Notebook on a computed minibinder for an integron gene cassette protein

The target was an integron gene cassette protein from Alphaproteobacteria, possibly only one domain of it. Integrons are genetic elements that capture and express mobile gene cassettes.

Target sequence: MNRSQSNAVFSANVVAIPAASARLMVFEPCHGWREAVMNRLEELVRLEFGWDGYRGVPVTLENATFALRMLEAVCGPNAEAPQIVPGASGDLQIEWHSLKGDIELHVRGPNSVHAWRHLVGKVEDGDNLELTNDFSAVAAWVKEQTEPNLAPATAAA

The binder was an 84-residue helical minibinder, and this was the first template.

Starting design: SEELQRIFDALQQTRNPRQKKELQRYFVHLVRRHIRRQLKNMSLAEAERSVREFLRGLDAENRMDPDLKAEIREYVERYFRRRQ

Everything below is computational: a structure prediction model supplied both the poses and the verdicts, and no assay was run. The template was always the best design so far, and a mutant replaced it only when it was predicted to be better.

In the starting pose, the binder's helix 2 did most of the work. At one end, binder E22 paired with target R40 but also sat near target E43, a like charge. Binder L23 lay against D52, Q19 and Y26 met W51, and Y26 also reached V85. Further along, binder H29 contacted Q93 and E95, R32 bridged to E95 and touched H97, and R36 bridged to E104 beside W116. Helix 1 added R6 on Y54 and I7 on D52. From helix 4, binder R82 reached the target around S98, D102 and H118.

The first mutant carried two substitutions, L23V in helix 2 and R82S in helix 4. In the template, L23 lay against target D52, while R82 bridged to D102, hydrogen-bonded to the backbone of S98 and covered G101, H118 and V120. In terms of binding, the pair was predicted to be an improvement over the template, and both changes were carried forward. V23 now lay against W51, and S82 kept a hydrogen bond to H118 and contact with V120. The contacts did not explain the gain, since R82S gave up a salt bridge, and the two effects could not be separated.

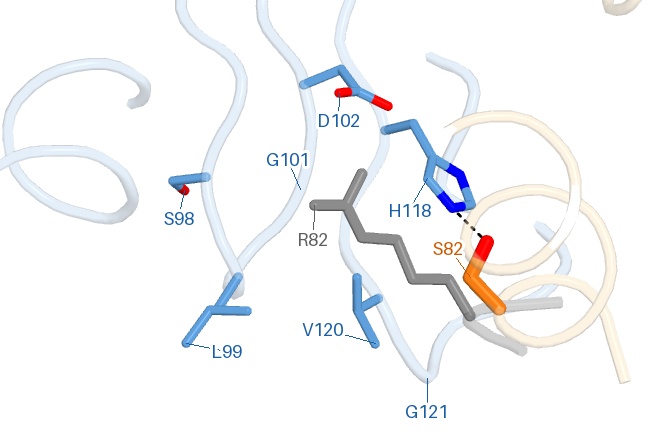
Close-up of R82S, with the old side chain in gray, the new one in orange and target residues including S98, D102, H118 and V120 in blue. Dashes in these pictures mark polar contacts in a single prediction; the text counts only contacts that most of the models share.

The next mutant combined I7T in helix 1 with R32G in helix 2. Binder I7 only grazed D52, whereas R32 made a salt bridge with E95, a hydrogen bond to H97 and further contact with H97. Predicted binding strength was far lower than for the template, which was kept. T7 still grazed D52, but G32 had no lasting contact with the target. The likely reason was that glycine has no side chain with which to answer the charge on E95.

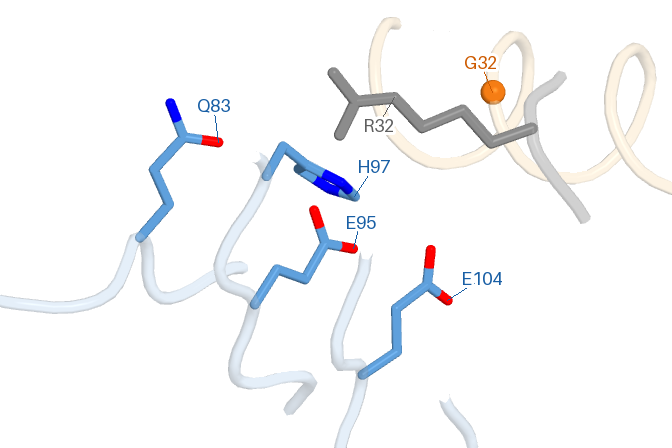
Close-up of R32G, with target residues Q83, E95, H97 and E104.

Another double mutant paired Y26F with R32D, both in helix 2. Y26 lay against target W51 and V85, and R32 held E95 and H97 as before. Status of the pair: predicted affinity was heavily diminished versus the template, which stayed in place. The model gave no trustworthy placement for this mutant, so its new contacts could not be read. A plausible cause was the acidic D32, which would repel E95 where an arginine had paired with it.

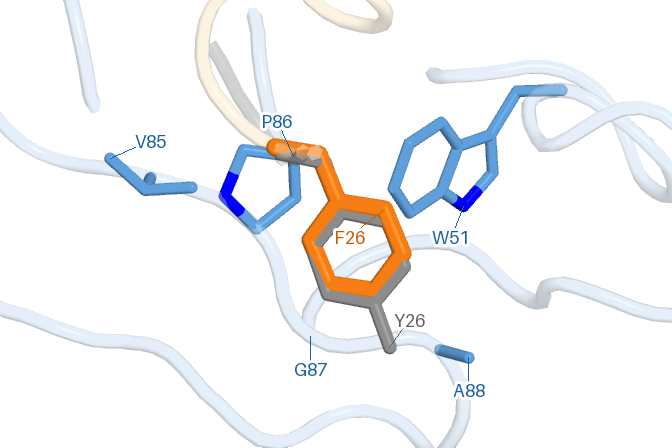
Close-up of Y26F, the variant laid onto the earlier design's pose, with target residues W51, V85, P86, G87 and A88.

E22R was a single substitution in helix 2. Binder E22 bridged to target R40, sat near the like charge of E43, and rested on L47 and W51. For the binder in complex with the target, E22R was predicted to be a strongly affinity-reducing change, and the template stood. Again no reliable pose came out, so the new contacts were unknown. The reversed charge probably hurt by setting an arginine against target R40 in place of its acidic partner.

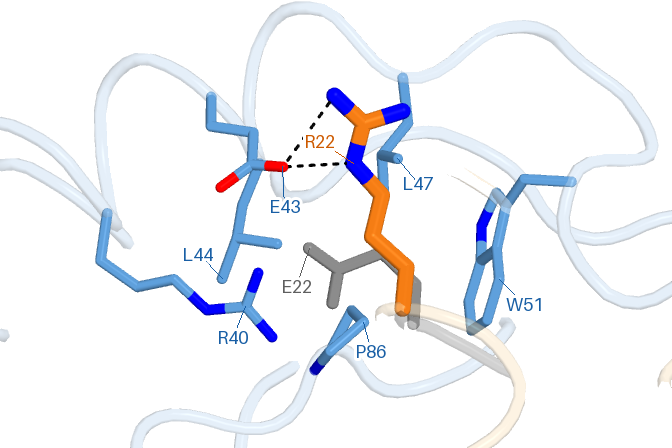
Close-up of E22R, with target residues R40, E43, L44, L47, W51 and P86.

H29K changed a residue in the middle of helix 2. Binder H29 hydrogen-bonded to target Q93 and E95 and lay against Q93. Against the template, H29K was predicted to leave a better binder, and K29 was carried forward. The lysine gave up both hydrogen bonds but touched V85 as well as Q93, while nearby binder R25 moved off target R40. The gain may have come from lysine's long aliphatic stretch, which suits a nonpolar neighbor such as V85.

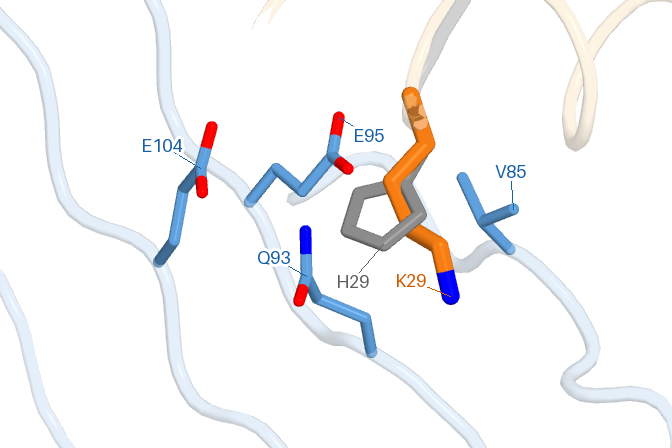
Close-up of H29K, with target residues V85, Q93, E95 and E104.

The following mutant joined R32I to K40R, both in helix 2. Binder R32 made its salt bridge with E95 and its contacts with H97, and binder K40 lay against target D125. In terms of binding, the pair was predicted to be a large step backward from the template, which did not change. R40 on the binder stayed on D125 and added a salt bridge there, yet I32 held no steady contact. Isoleucine cannot pair with an acid, which probably left E95 unanswered.

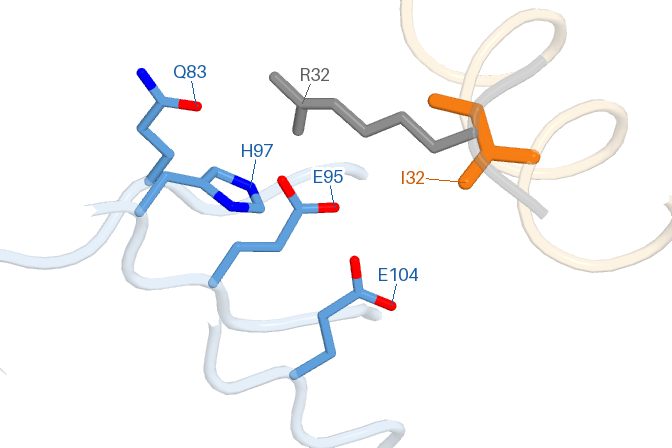
Close-up of R32I, with target residues Q83, E95, H97 and E104.

R36N in helix 2 and Y79F in helix 4 were tried together. Binder R36 bridged to target E104 and lay against W116, and Y79 rested on H118. Predicted binding strength for this mutant was far lower than for the template, which was retained. No dependable pose was produced, so neither new side chain could be placed. Losing the positive charge opposite E104 was a likely contributor, though the share due to Y79F was not known.

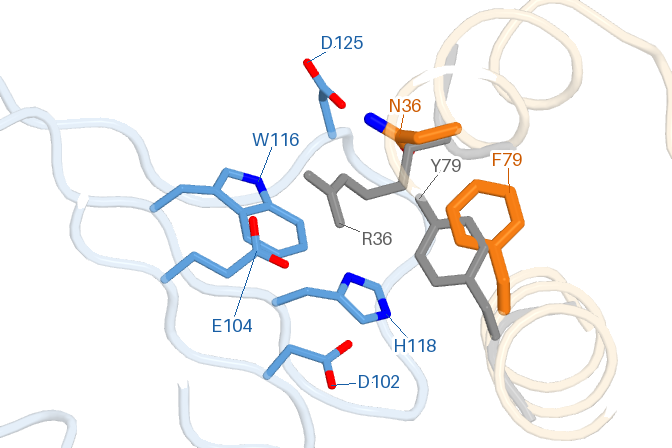
Close-up of R36N and Y79F, with target residues D102, E104, W116, H118 and D125.

K29I in helix 2 came with R83N near the end of helix 4. Binder K29 touched V85 and Q93, and R83 only skimmed K122 and V123. Status of the pair: predicted affinity was retained from the template, so neither substitution was adopted. I29 kept V85 and Q93 and also met E95, while N83 still brushed V123. The shared contacts suggested that the nonpolar part of the side chain at 29 mattered more than its charge.

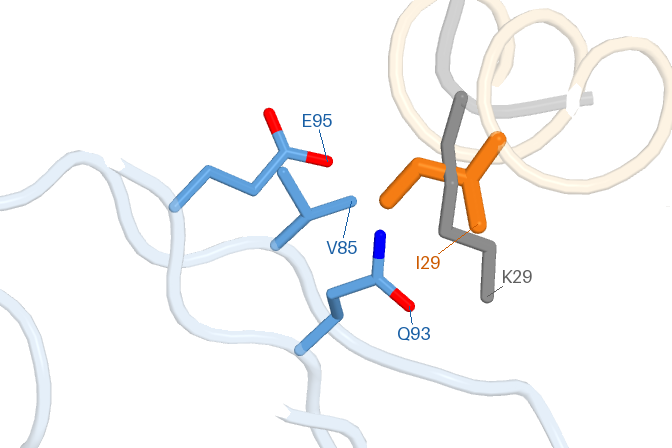
Close-up of K29I, with target residues V85, Q93 and E95.

The next mutant combined E22S in helix 2 with D67S in helix 4. Binder E22 bridged to target R40, lay near the like charge of E43, and touched L47, W51 and P86; D67 had no lasting contact with the target. For the complex, the pair was predicted to be an affinity-enhancing change, and both serines entered the template. S22 kept a hydrogen bond to R40 and contact with L47 and P86, and binder Q19 gained L47 and the backbone of E48. Removing a negative charge from beside E43 may have helped, though the two substitutions were never tested apart.

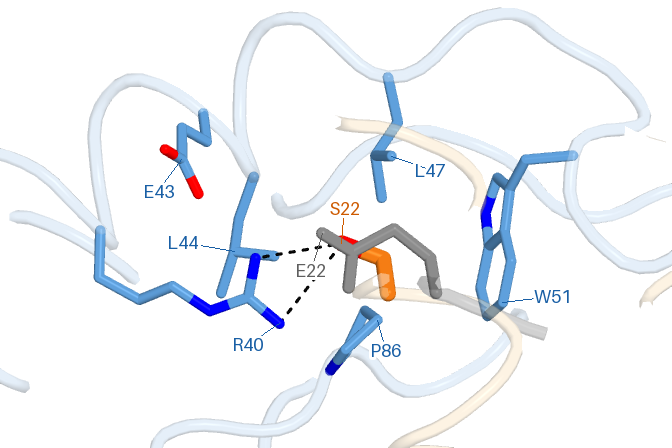
Close-up of E22S, with target residues R40, E43, L44, L47, W51 and P86.

E3P altered helix 1 at a residue with no steady contact with the target. Against the template, E3P was predicted to leave an essentially unchanged binder, and it was not adopted. P3 made no lasting contact either. Its distance from the interface fits the lack of effect.

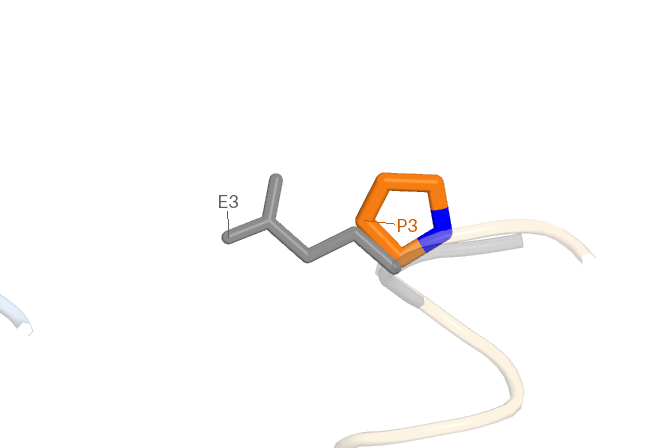
Close-up of E3P, with no target residue close enough to be drawn.

L44G fell in helix 3 of the binder, where L44 likewise had no steady contact with the target. In terms of binding, it was predicted to be neither a gain nor a loss relative to the template, which was kept. G44 made no contact of its own, so the interface offered no reason for a change.

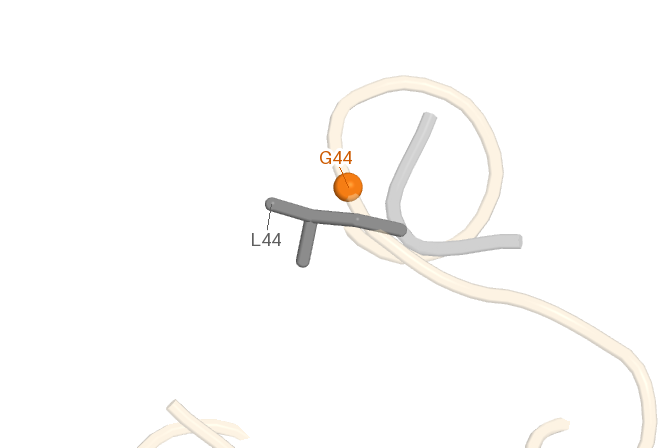
Close-up of L44G, with no target residue close enough to be drawn.

R25E and R32M were made together in helix 2. Binder R25 hydrogen-bonded to target Q83 and lay against V85, while R32 held E95 and H97. Predicted binding strength was far lower than for the template, which remained. The whole pose shifted: E25 bridged to target R40 and kept V85, M32 had no steady contact, and binder R78 lost its salt bridge with D102. Methionine's lack of charge probably cost the pairing with E95, although R25E could have contributed.

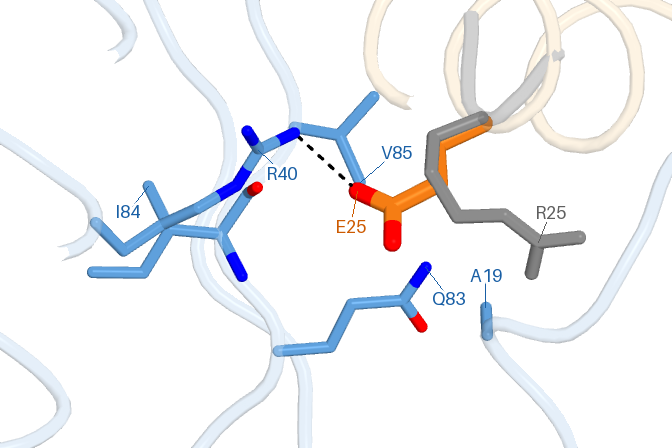
Close-up of R25E, the old binder laid onto the new pose, with target residues A19, R40, Q83, I84 and V85.

Another pair placed I7T in helix 1 and R25A in helix 2. Binder I7 lay against D52, and R25 touched Q83 and V85. Status of the pair: predicted affinity was retained from the template, and neither substitution was carried forward. T7 only skimmed D52, and A25 kept V85 but lost the hydrogen bond to Q83. Binder K21 gained a salt bridge with E43, which may have offset those losses.

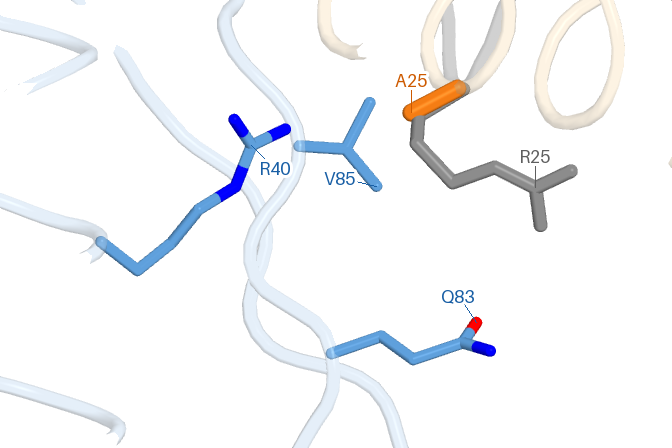
Close-up of R25A, with target residues R40, Q83 and V85.

K40A shortened a side chain near the end of helix 2, where binder K40 lay against target D125. For the complex, it was predicted to be an affinity-neutral change, and the template stayed as it was. A40 no longer reached the target. The lysine's contact with D125 had probably been worth little.

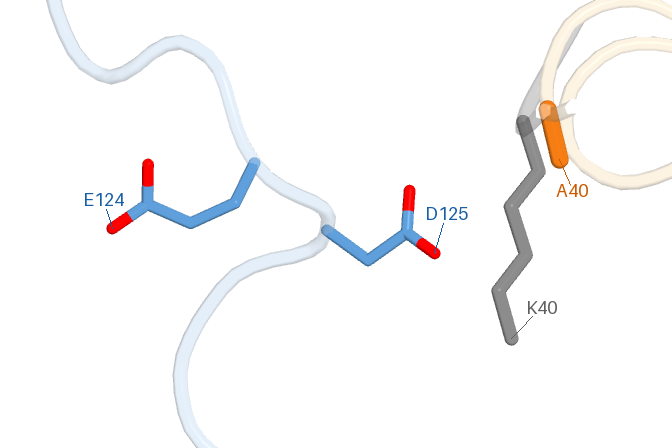
Close-up of K40A, with target residues E124 and D125.

Y26F was tried alone in helix 2. Binder Y26 lay against W51 and V85, and the substitution removed only its hydroxyl. Against the template, Y26F was predicted to leave an essentially unchanged binder, so Y26 was kept. F26 touched the same two target residues, which suggested that the aromatic ring did the work there.

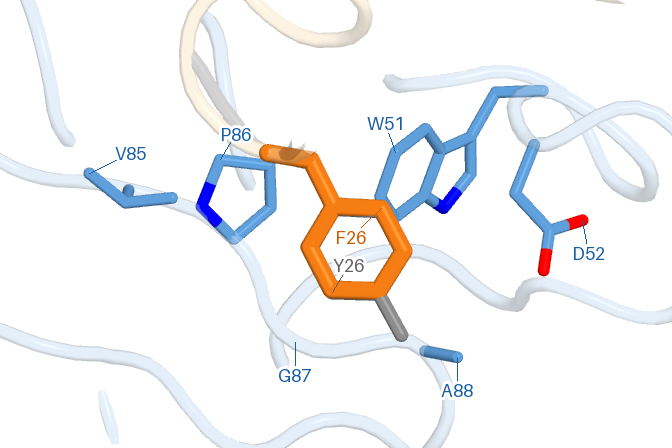
Close-up of Y26F, with target residues W51, D52, V85, P86, G87 and A88.

K21R exchanged one positive side chain for another in helix 2. Binder K21 lay against target R40 despite their like charges. In terms of binding, K21R was predicted to be neither a gain nor a loss relative to the template, which was left alone. R21 stayed beside R40 and added a salt bridge with E43. The persisting like charge may have limited what that new bridge was worth.

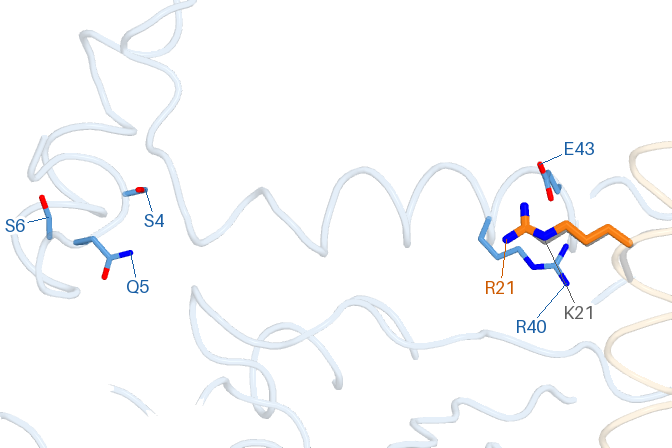
Close-up of K21R, with target residues including R40 and E43.

R78Y replaced a charged residue in helix 4 with an aromatic one. Binder R78 made a salt bridge with target D102. Predicted binding strength was level with the template, and R78 was retained. Y78 hydrogen-bonded to D102 and lay against D102, H118 and V120. The broader contact of the ring probably made up for the lost charge pair.

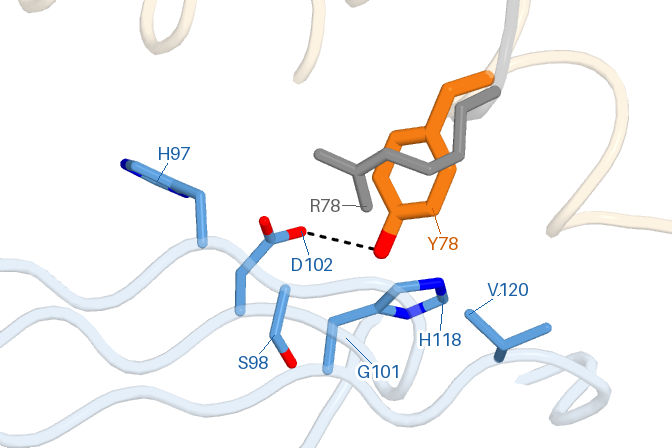
Close-up of R78Y, with target residues H97, S98, G101, D102, H118 and V120.

The best design was therefore the template that carried L23V, R82S, H29K, E22S and D67S. It was predicted to be far better than the starting design, with a confident modelled interface.

Final design: SEELQRIFDALQQTRNPRQKKSVQRYFVKLVRRHIRRQLKNMSLAEAERSVREFLRGLDAENRMDPSLKAEIREYVERYFRSRQ

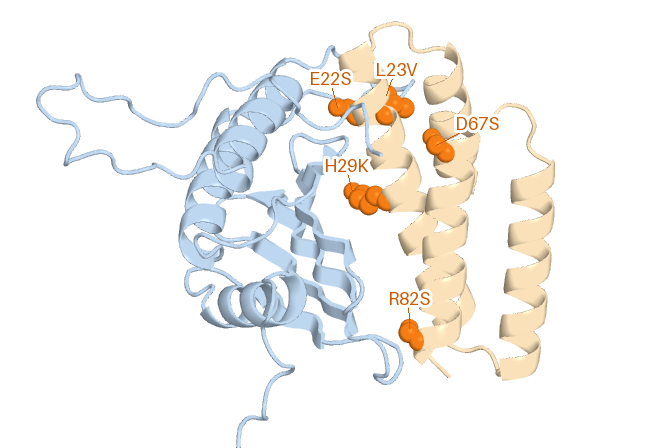
The whole final complex, with the target in pale blue, the binder in pale orange and the side chains that differ from the start as orange spheres.

Taken together, the predictions favor a binder that lays helix 2 across this target and keeps arginine at 32, facing E95 and H97. Glycine, aspartate, isoleucine and methionine there all went with large predicted losses. Each came with a second substitution, but Y26F alone was neutral, and I7T was neutral alongside R25A, so position 32 is the likeliest common cause. Arginine at 36, opposite E104 and W116, also looks worth keeping, though its one replacement was made together with Y79F.

Near target R40 and E43, position 22 favors a small polar side chain such as serine, with the caution that E22S arrived with D67S. Arginine is best avoided there. Position 29 wants a side chain with a good nonpolar stretch against V85 and Q93, and lysine and isoleucine were predicted to serve about equally well. Position 26 wants an aromatic ring against W51 and V85, with or without the hydroxyl. Valine at 23 and serine at 82 are favored only as a pair.

Other positions leave more freedom. Position 78 accepts arginine or tyrosine near D102, and position 21 accepts lysine or arginine. Alanine was tolerated at 40 and, alongside I7T, at 25. Positions 3 and 44 lie away from the target and had no predicted effect when changed, so they offer little to gain at the interface. The main things to avoid are leaving E95 without a positive partner and placing a new positive charge at 22, beside target R40.